The target was glucose-inhibited division protein B from Oceanospirillales.

Target sequence: MIFDAGRRAAALALTVTLSLAGCDYRDAPEGAPLRALAAEPESYQGSLVATSGVVRGFDDPEHYWIEDEALNRVALAPMETARDHLGQRVQVVGTFHYEAGRGRWLEIRSLGPL

Starting antibody Fv, with heavy (HC) and light (LC) chains each numbered sequentially: VH: EVQLQQSGAELVKPGASVKLSCTASGFTSTNYYMHWVKQRPEQGLEWIGRIDLGSGSAKYDPKFQGKATITADTSSNTAYLQLSSLTSEDTAVYYCARDDTFGYWGQGTTLTVSS VL: DIVLTQSQKFMSTSVGDRVSVTCKASQNVYEDFAWYQQKPGQSPKALIYSANHRFSGVPDRFTGSGSGTDFTLTISNVQSEDLAEYFCQQFRGASFTFGGGTKLEIK

This is the structural model for those sequences.
């Protein structure tokens, strides 16, 4: 978002330069690396985002997250969708949530291999 | 059943190197991280680093760069911690722990560095 | 480095009591926080991840709470087997760090 102005500006510029044909680019996901989502999760609350990383999980209790090489992590829901991609590098599009005490997670809209 | 089994106690001289091992069983994937943690009686717990068992990529706390080398053998589900140029400061119990939430820990390996 | 401070090195309690172990982080770690139990002569055992989620098999008398910089592990109805040292840990920074530990003594 605002702290990654170069990437956001490029994404926003692409959005702005697209032809106006009755489409509204405000519904397009905002690209945000995991480091940004983890660093200031409040800034992304409620946003539709696209991010990438590796799906990790733990069995006891069962839960899943997406992470990068620096171990920036965002939890994934629903877990059934994430389970099928355990260990894979993916792109995920989803609604980002943060609540103090509950943490940060992505409500998955789509998830696919990179 | 998940289990992390570490190699036995080591008594070594200053200046030597040692290689400790941690073998995982009961896991169905090699795409998990293995962490190494140092514990000294009055110094507490220190994270050394981790390795991605699938790719072999390792990362370290800066304090252990040059001291520690973490490797893995995927065929045997074993991670290794090599410590070089040993000093008395390296005398400790070393644990392996699996996954990013440290949900599984090995039994620990005691390393004693003594002249 | 993010410094975790457990201000009480020792705490003494009795079976059936409620006790709280505190940990303060030197900067905001959000919910990237965990608690471990280490009984004498044993390796650490995971209790709590993500500030307040219990690992499977951990009794529900263990409760994690807090967010940001101030975290608490509460043990209700303390049992004799809870004699242990308790460590906090953060996993937000580039390096993970642990608190210095709190030894819980059961009278």
């Amino acid at each position: 978002m605002i702290f990654d102005a170069g990437r956001r500006a490029a994404a926003l510029a692409l959005t702005v330069t697209l032809s106006l044909a009755g489409c509204d680019y405000r519904d397009a996901p905002e690209g945000a690396p995991l480091r940004a989502l983890a660093a200031e999760p409040e800034s992304y609350q409620g946003s539709l985002v696209a991010t990438s990383g590796v799906v990790r999980g733990f069995d006891d209790p069962e839960h899943y997250w997406i992470e990068d090489e620096a171990l920036n992590r965002v939890a994934l829901a629903p877990m059934e969708t994430a389970r099928d991609h355990l260990g894979q590098r993916v792109q995920v599009v989803g609604t980002f949530h943060y609540e103090a005490g509950r943490g940060r997670w992505l409500e998955i809209r789509s998830l696919g291999p990179l | 059943e998940v289990q992390l089994q570490q190699s036995g106690a080591e008594l070594v001289k200053p200046g030597a190197s040692v290689k400790l091992s941690c073998t995982a069983s009961g896991f169905t994937s090699t795409n998990y991280y293995m962490h190494w943690v140092k514990q000294r009686p009055e110094q507490g717990l220190e994270w050394i680093g981790r390795i991605d068992l699938g790719s072999g990529s390792a990362k370290y706390d800066p304090k252990f760069q040059g001291k520690a080398t973490i490797t893995a053998d995927t065929s045997s589900n074993t991670a290794y911690l090599q410590l070089s140029s040993l000093t008395s400061e390296d005398t400790a119990v070393y644990y392996c722990a699996r996954d990013d939430t440290f949900g599984y820990w090995g039994q620990g390996t005691t390393l004693t560095v003594s002249s | 480095d993010i410094v975790l401070t457990q201000s009480q090195k020792f705490m003494s309690t009795s079976v059936g009591d409620r006790v709280s172990v505190t940990c303060k982080a030197s900067q905001n770690v959000y919910e990237d926080f965990a608690w471990y139990q280490q009984k004498p002569g044993q390796s650490p055992k995971a209790l709590i991840y993500s500030a307040n989620h219990r690992f499977s098999g951990v009794p529900d008398r263990f409760t994690g709470s807090g967010s940001g910089t101030d975290f608490t592990l509460t043990i209700s109805n303390v049992q004799s087997e809870d004699l242990a040292e308790y460590f906090c840990q953060q996993f937000r920074g580039a390096s993970f760090t642990f608190g210095g530990g709190t030894k819980l003594e059961i009278k």

All structures and effects on binding described here came from computation, and none from experiment.

## Step 1: HC Y32M and LC D32E

HC Tyr32 only grazed target Arg56, while LC Asp32 formed a salt bridge with target Arg104. Bearing the Y32M and D32E replacements, the binder was predicted to bind far less strongly than the starting design, which remained the parent sequence. The variant could not be placed reliably on the target. Glutamate kept the charge, but its extra length may have misplaced it; the tyrosine replacement could equally have been responsible.

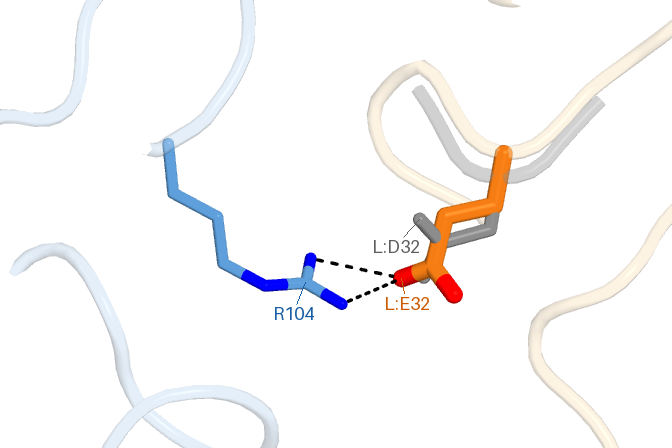
LC D32E is shown near target Arg104, with the old side chain gray, the new one orange and the target blue. Here and below, any dashes link polar atoms that lie close in one sampled model; some don't hold up in repeat predictions, and the text doesn't count them.

## Step 2: LC D32N

Here the aspartate paired with target Arg104 became asparagine. In terms of predicted binding, D32N made the binder far inferior to the parent sequence. No dependable binding arrangement emerged. Because asparagine has nearly the same shape, the lost negative charge was the likely cause.

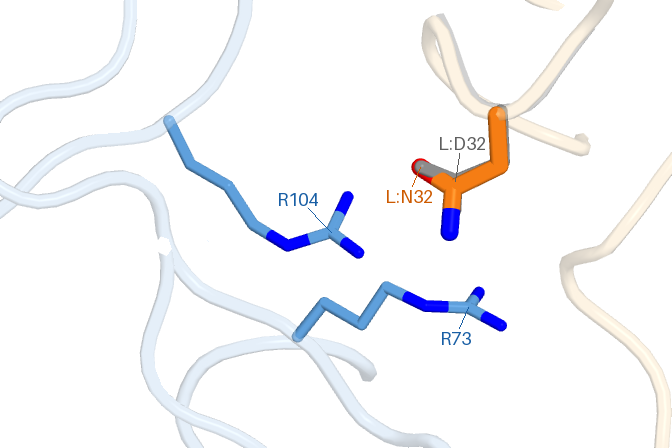
LC D32N is overlaid on the parent's pose, with target Arg73 and Arg104.

## Step 3: HC Y32L and LC Y49N

HC Tyr32 brushed target Arg56, and LC Tyr49, a framework residue, lay against target Pro61 and His63. For modelled binding, this pair was very harmful. The new contacts could not be established. A small amide probably could not supply the broad surface of LC Tyr49, although the HC replacement may also have contributed.

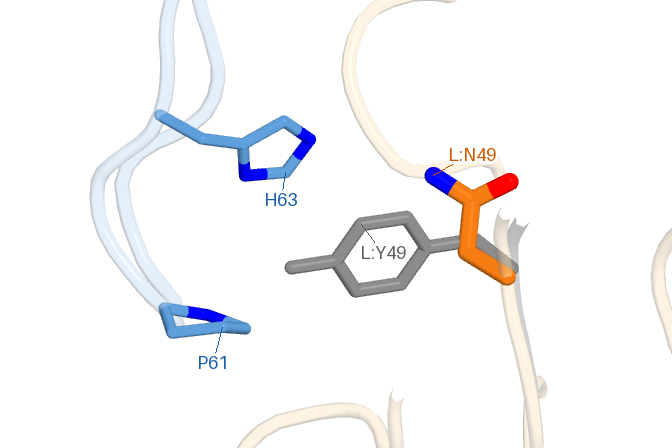
LC Y49N is overlaid on the parent's pose, with target Pro61 and His63.

## Step 4: LC D32K

This replacement reversed the charge of the residue bridging to target Arg104. For the D32K variant, computed binding deteriorated sharply. No trustworthy complex formed in the model. Lysine would be expected to repel the arginine, but D32N had already suggested that losing the acid was damaging enough.

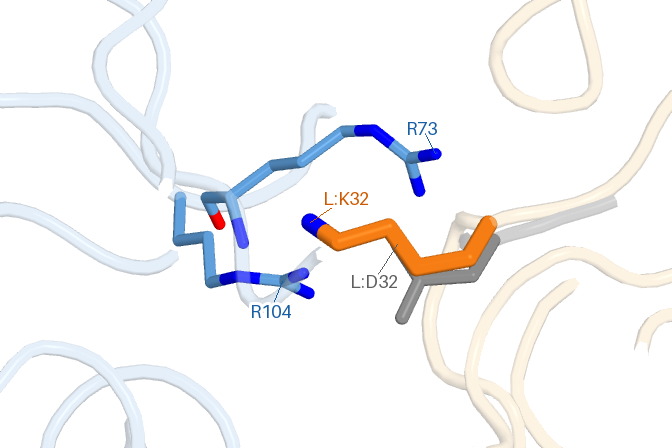
LC D32K is superimposed on the parent's pose, beside target Arg73 and Arg104.

## Step 5: LC F55Y and S56R

LC Phe55 rested on target Phe58, while LC Ser56 lay against target Asp60, their backbones hydrogen bonded. With F55Y and S56R engineered in, the target was predicted to find the binder a much looser partner. Neither new residue kept a stable contact, the binder shifted, and HC Asp100 lost its packing and salt bridge with target Arg73. Added bulk at either position may have dislodged a closely fitted loop.

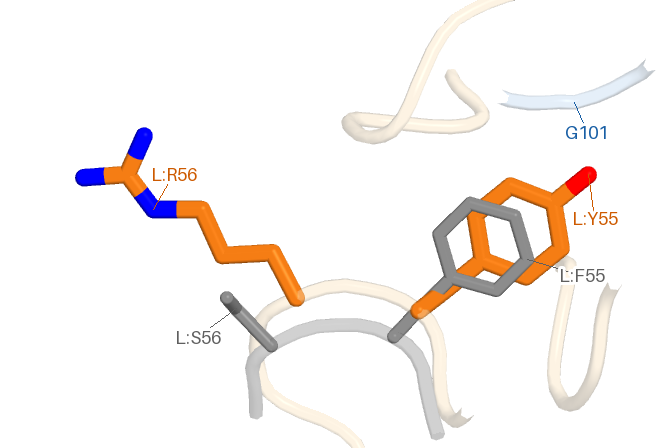
LC F55Y and S56R are shown with target Gly101, the parent binder overlaid on the new pose.

## Step 6: LC E31W

LC Glu31 nestled against target Tyr98, Gly101 and Gly103, hydrogen bonding to the tyrosine and the Gly101 backbone. Bearing E31W, the binder was expected to bind much less strongly. Its placement became uncertain. Tryptophan cannot accept hydrogen bonds as a carboxylate does, and it was perhaps too bulky for this turn of the target.

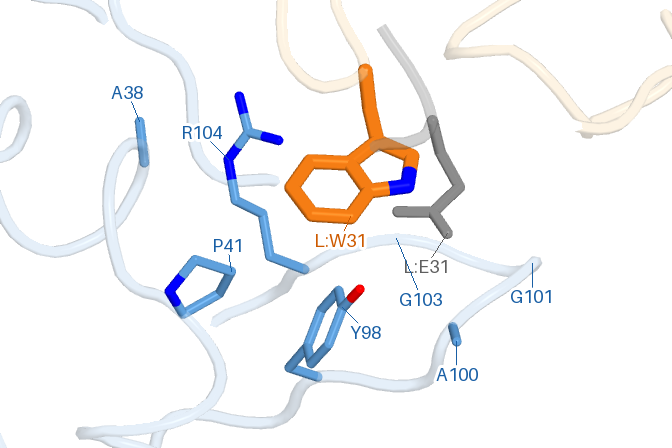
LC E31W is shown among target residues including Tyr98, Gly101, Gly103 and Arg104.

## Step 7: HC D99E and LC Y30R

HC Asp99 touched target Phe58. LC Tyr30 lay across target Pro41, Glu42 and Tyr98 and hydrogen bonded to Glu42. In terms of modelled binding, the replacements left the binder far inferior to the parent sequence. No reliable structure resulted. Losing the well-seated ring was a plausible cause, but its effect could not be separated from that of D99E.

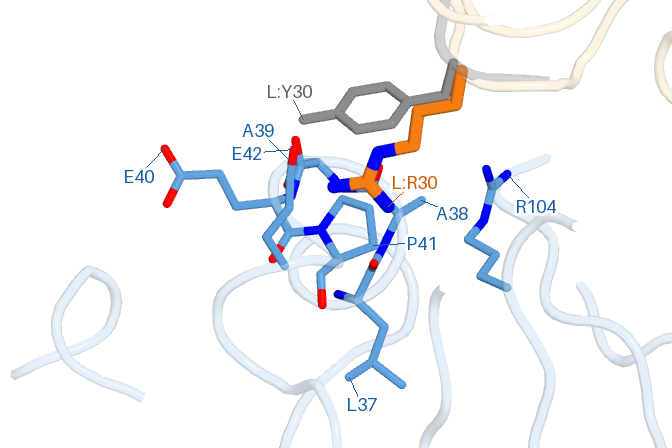
LC Y30R is overlaid on the parent's pose, with target Leu37 through Glu42 and Arg104.

## Step 8: HC G103T

HC Gly103 scarcely reached target Phe58. For predicted binding, G103T was very harmful. Yet the threonine packed against Phe58, and LC Ser56 gained a hydrogen bond to target Asp60, so the contacts did not explain the result. This binder loop may have needed glycine's backbone freedom.

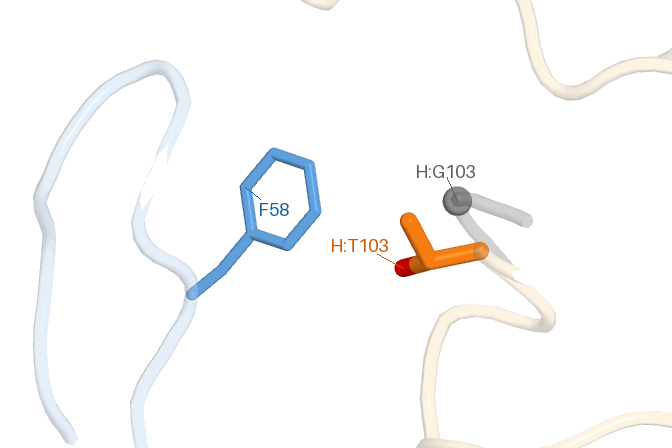
HC G103T is shown beside target Phe58.

## Step 9: HC Y33H and R50F

HC Tyr33 and Arg50 both leaned on target Leu71, and the arginine hydrogen bonded to the backbone of target Glu69. For this variant, computed binding deteriorated greatly. The model found no convincing way to seat it. Phenylalanine's side chain cannot donate that hydrogen bond, and histidine offers leucine less nonpolar surface; either might have mattered.

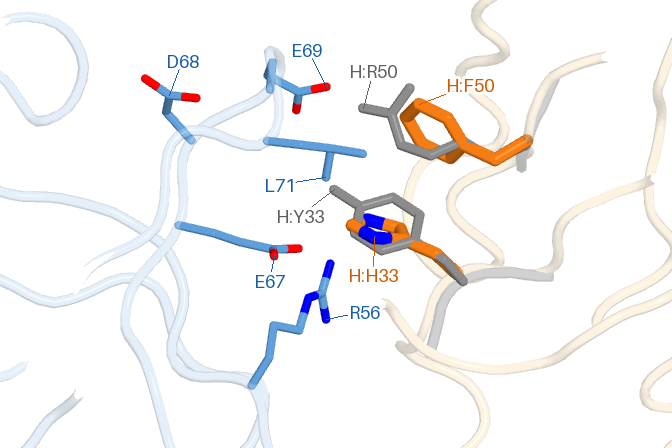
HC Y33H and R50F are overlaid on the parent's pose, with target Arg56, Glu67, Asp68, Glu69 and Leu71.

## Step 10: HC G103M

The glycine at the edge of target Phe58 became methionine. With G103M built in, the target was expected to find the binder a looser partner. Methionine also packed against Phe58, so added contact again failed to help. The penalty was milder than with the smaller, beta-branched threonine, which suggested a backbone constraint more than simple crowding.

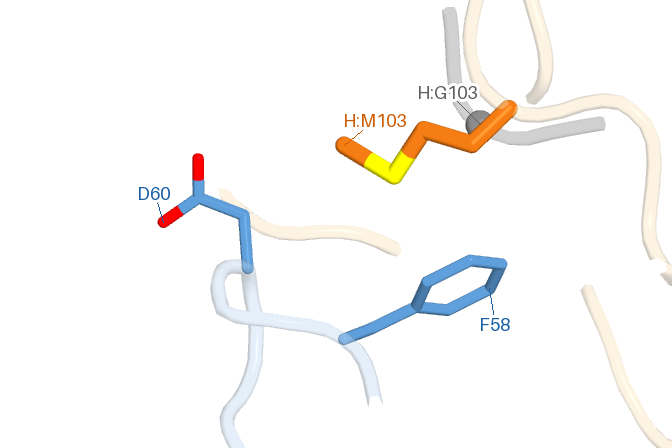
HC G103M is shown with target Phe58 and Asp60.

## Step 11: HC D99F and LC R92S

HC Asp99 contacted target Phe58. LC Arg92 hydrogen bonded to the backbones of target Ala38 and Ala39, close to the like charge of target Arg104. Bearing both replacements, the binder was predicted to bind far less strongly. Its contacts were left unresolved. Serine may have been too short to reach those backbones, or phenylalanine may have distorted the HC loop.

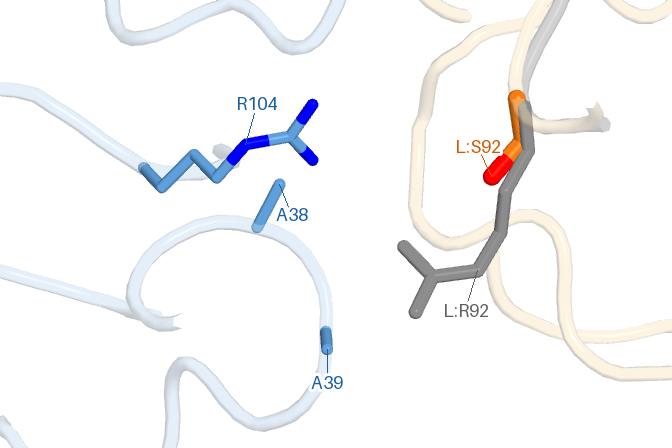
LC R92S is superimposed on the parent's pose, with target Ala38, Ala39 and Arg104.

## Step 12: LC N52Q

LC Asn52 hydrogen bonded to the backbone of target Gly101. In terms of computed binding, N52Q made the binder superior to the parent sequence, until then still the starting design, and it was carried forward. Glutamine traded that bond for packing on Gly101. Elsewhere, HC Tyr104 gained a hydrogen bond to target Asp60, and LC Ser67 met target Ala100, so the benefit may have come from small adjustments across the interface.

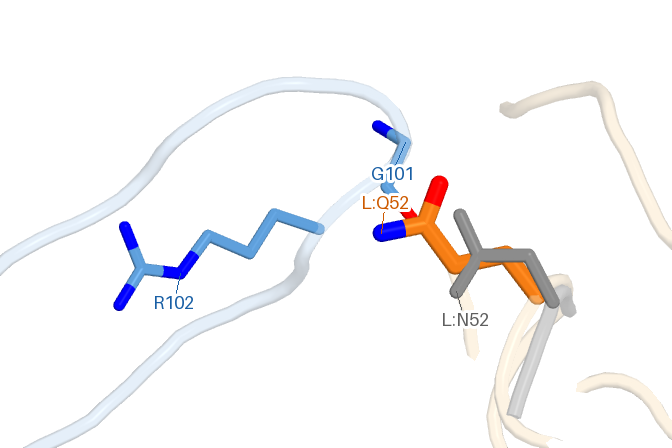
LC N52Q is shown with target Gly101 and Arg102.

## Step 13: HC T101E and LC F91N

HC Thr101 had no consistent target contact, and LC Phe91 lay against target Arg73. For predicted binding, the pair was beneficial, and both joined N52Q in the parent sequence. HC Glu101 packed against target His63 and Trp65 and hydrogen bonded to the histidine. LC Asn91 hydrogen bonded to Arg73 through both backbone and side chain, while HC Asp100 lost its salt bridge to that arginine. The new contacts apparently outweighed the loss, though neither replacement was tested alone.

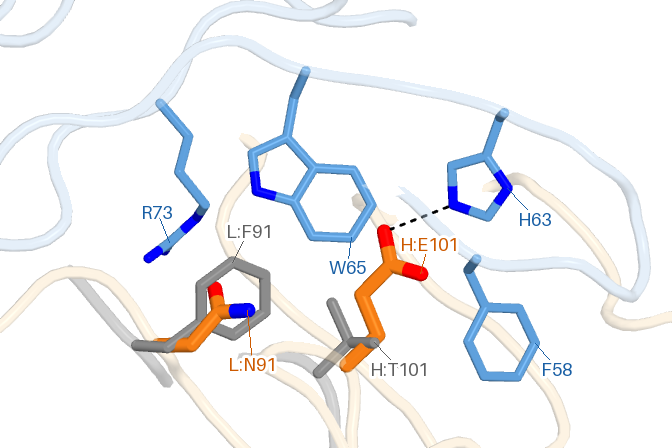
HC T101E and LC F91N are shown with target Phe58, His63, Trp65 and Arg73.

## Step 14: LC Q52T

In the updated parent sequence, LC Gln52 only skimmed target Gly101 and Arg102. For the Q52T variant, modelled binding persisted about unchanged, and glutamine stayed. Threonine hydrogen bonded to the Gly101 backbone, and LC Arg92 regained its bond to the target Ala39 backbone. As with asparagine, a hydrogen bond from this position seemed to offer no net advantage.

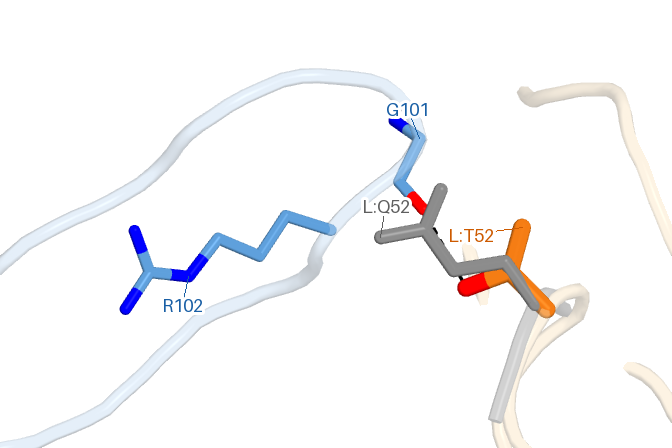
LC Q52T is shown beside target Gly101 and Arg102.

## Step 15: LC R92K

LC Arg92 hydrogen bonded to the target Ala38 backbone and sat near target Arg104. With R92K introduced, the target was predicted to find the binder an essentially unchanged partner, so arginine was retained. Lysine preserved the Ala38 bond without the close approach of like charges. Either long, basic hydrogen bond donor appeared adequate.

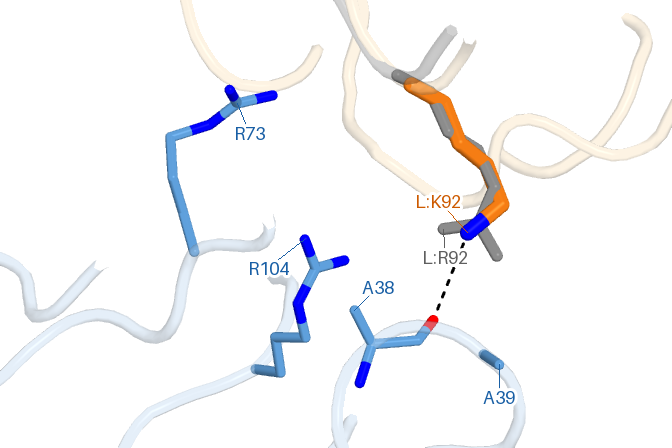
LC R92K is shown with target Ala38, Ala39, Arg73 and Arg104.

## Step 16: HC D52E and D100S

HC Asp52 formed a salt bridge with target Arg56. HC Asp100 touched and hydrogen bonded to target Trp65, near the like charge of target Glu67. Bearing D52E and D100S, the binder was predicted to bind more strongly, and both were kept. HC Glu52 maintained the salt bridge, while HC Ser100 hydrogen bonded to Glu67 and packed against target Arg73. HC Tyr33 also reached Glu67, and HC Asp99 exchanged target Phe58 for Trp65. Turning a repulsion into a hydrogen bond was a plausible explanation, but D52E may have contributed too.

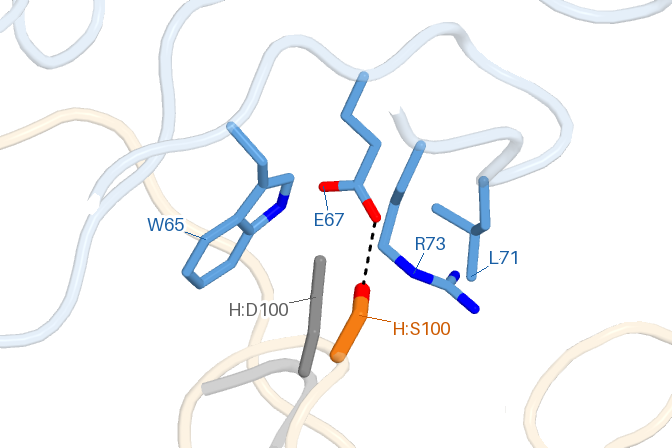
HC D100S is shown with target Trp65, Glu67, Leu71 and Arg73.

## The resulting design

The best design combined HC D52E, D100S and T101E with LC N52Q and F91N. Its interface was modelled with confidence, and its predicted binding was far better than at the start.

Final sequence: VH: EVQLQQSGAELVKPGASVKLSCTASGFTSTNYYMHWVKQRPEQGLEWIGRIELGSGSAKYDPKFQGKATITADTSSNTAYLQLSSLTSEDTAVYYCARDSEFGYWGQGTTLTVSS VL: DIVLTQSQKFMSTSVGDRVSVTCKASQNVYEDFAWYQQKPGQSPKALIYSAQHRFSGVPDRFTGSGSGTDFTLTISNVQSEDLAEYFCQQNRGASFTFGGGTKLEIK

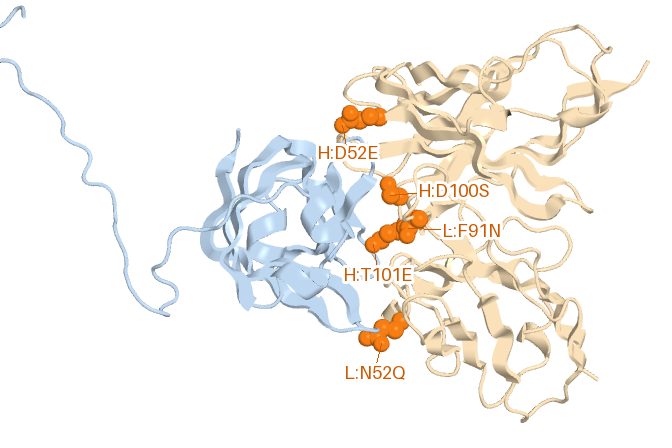
The whole final complex is shown with the target pale blue, the binder pale orange and the side chains that differ from the start as orange spheres.

## What this target wanted

The predictions most clearly favored acids at LC 31, against the target's Tyr98–Gly103 turn, and at LC 32, where aspartate ultimately bridged target Arg73 and Arg104. They also favored glycine at HC 103. Glutamine or threonine served at LC 52, and arginine or lysine at LC 92.

Evidence from paired replacements was less specific. It favored HC Glu101 by target His63 and Trp65 together with LC Asn91 by target Arg73, and HC Glu52 by target Arg56 together with a small, neutral HC Ser100 by target Glu67. It also supported keeping the rings of LC Tyr30, Tyr49 and Phe55 and HC Tyr32 and Tyr33, along with LC Ser56 and HC Arg50 and Asp99.

The predictions argued against neutralizing or reversing the charge at LC 32, putting a bulky ring at LC 31, enlarging LC 55 and 56 together, or giving up HC Gly103 for extra contact with target Phe58.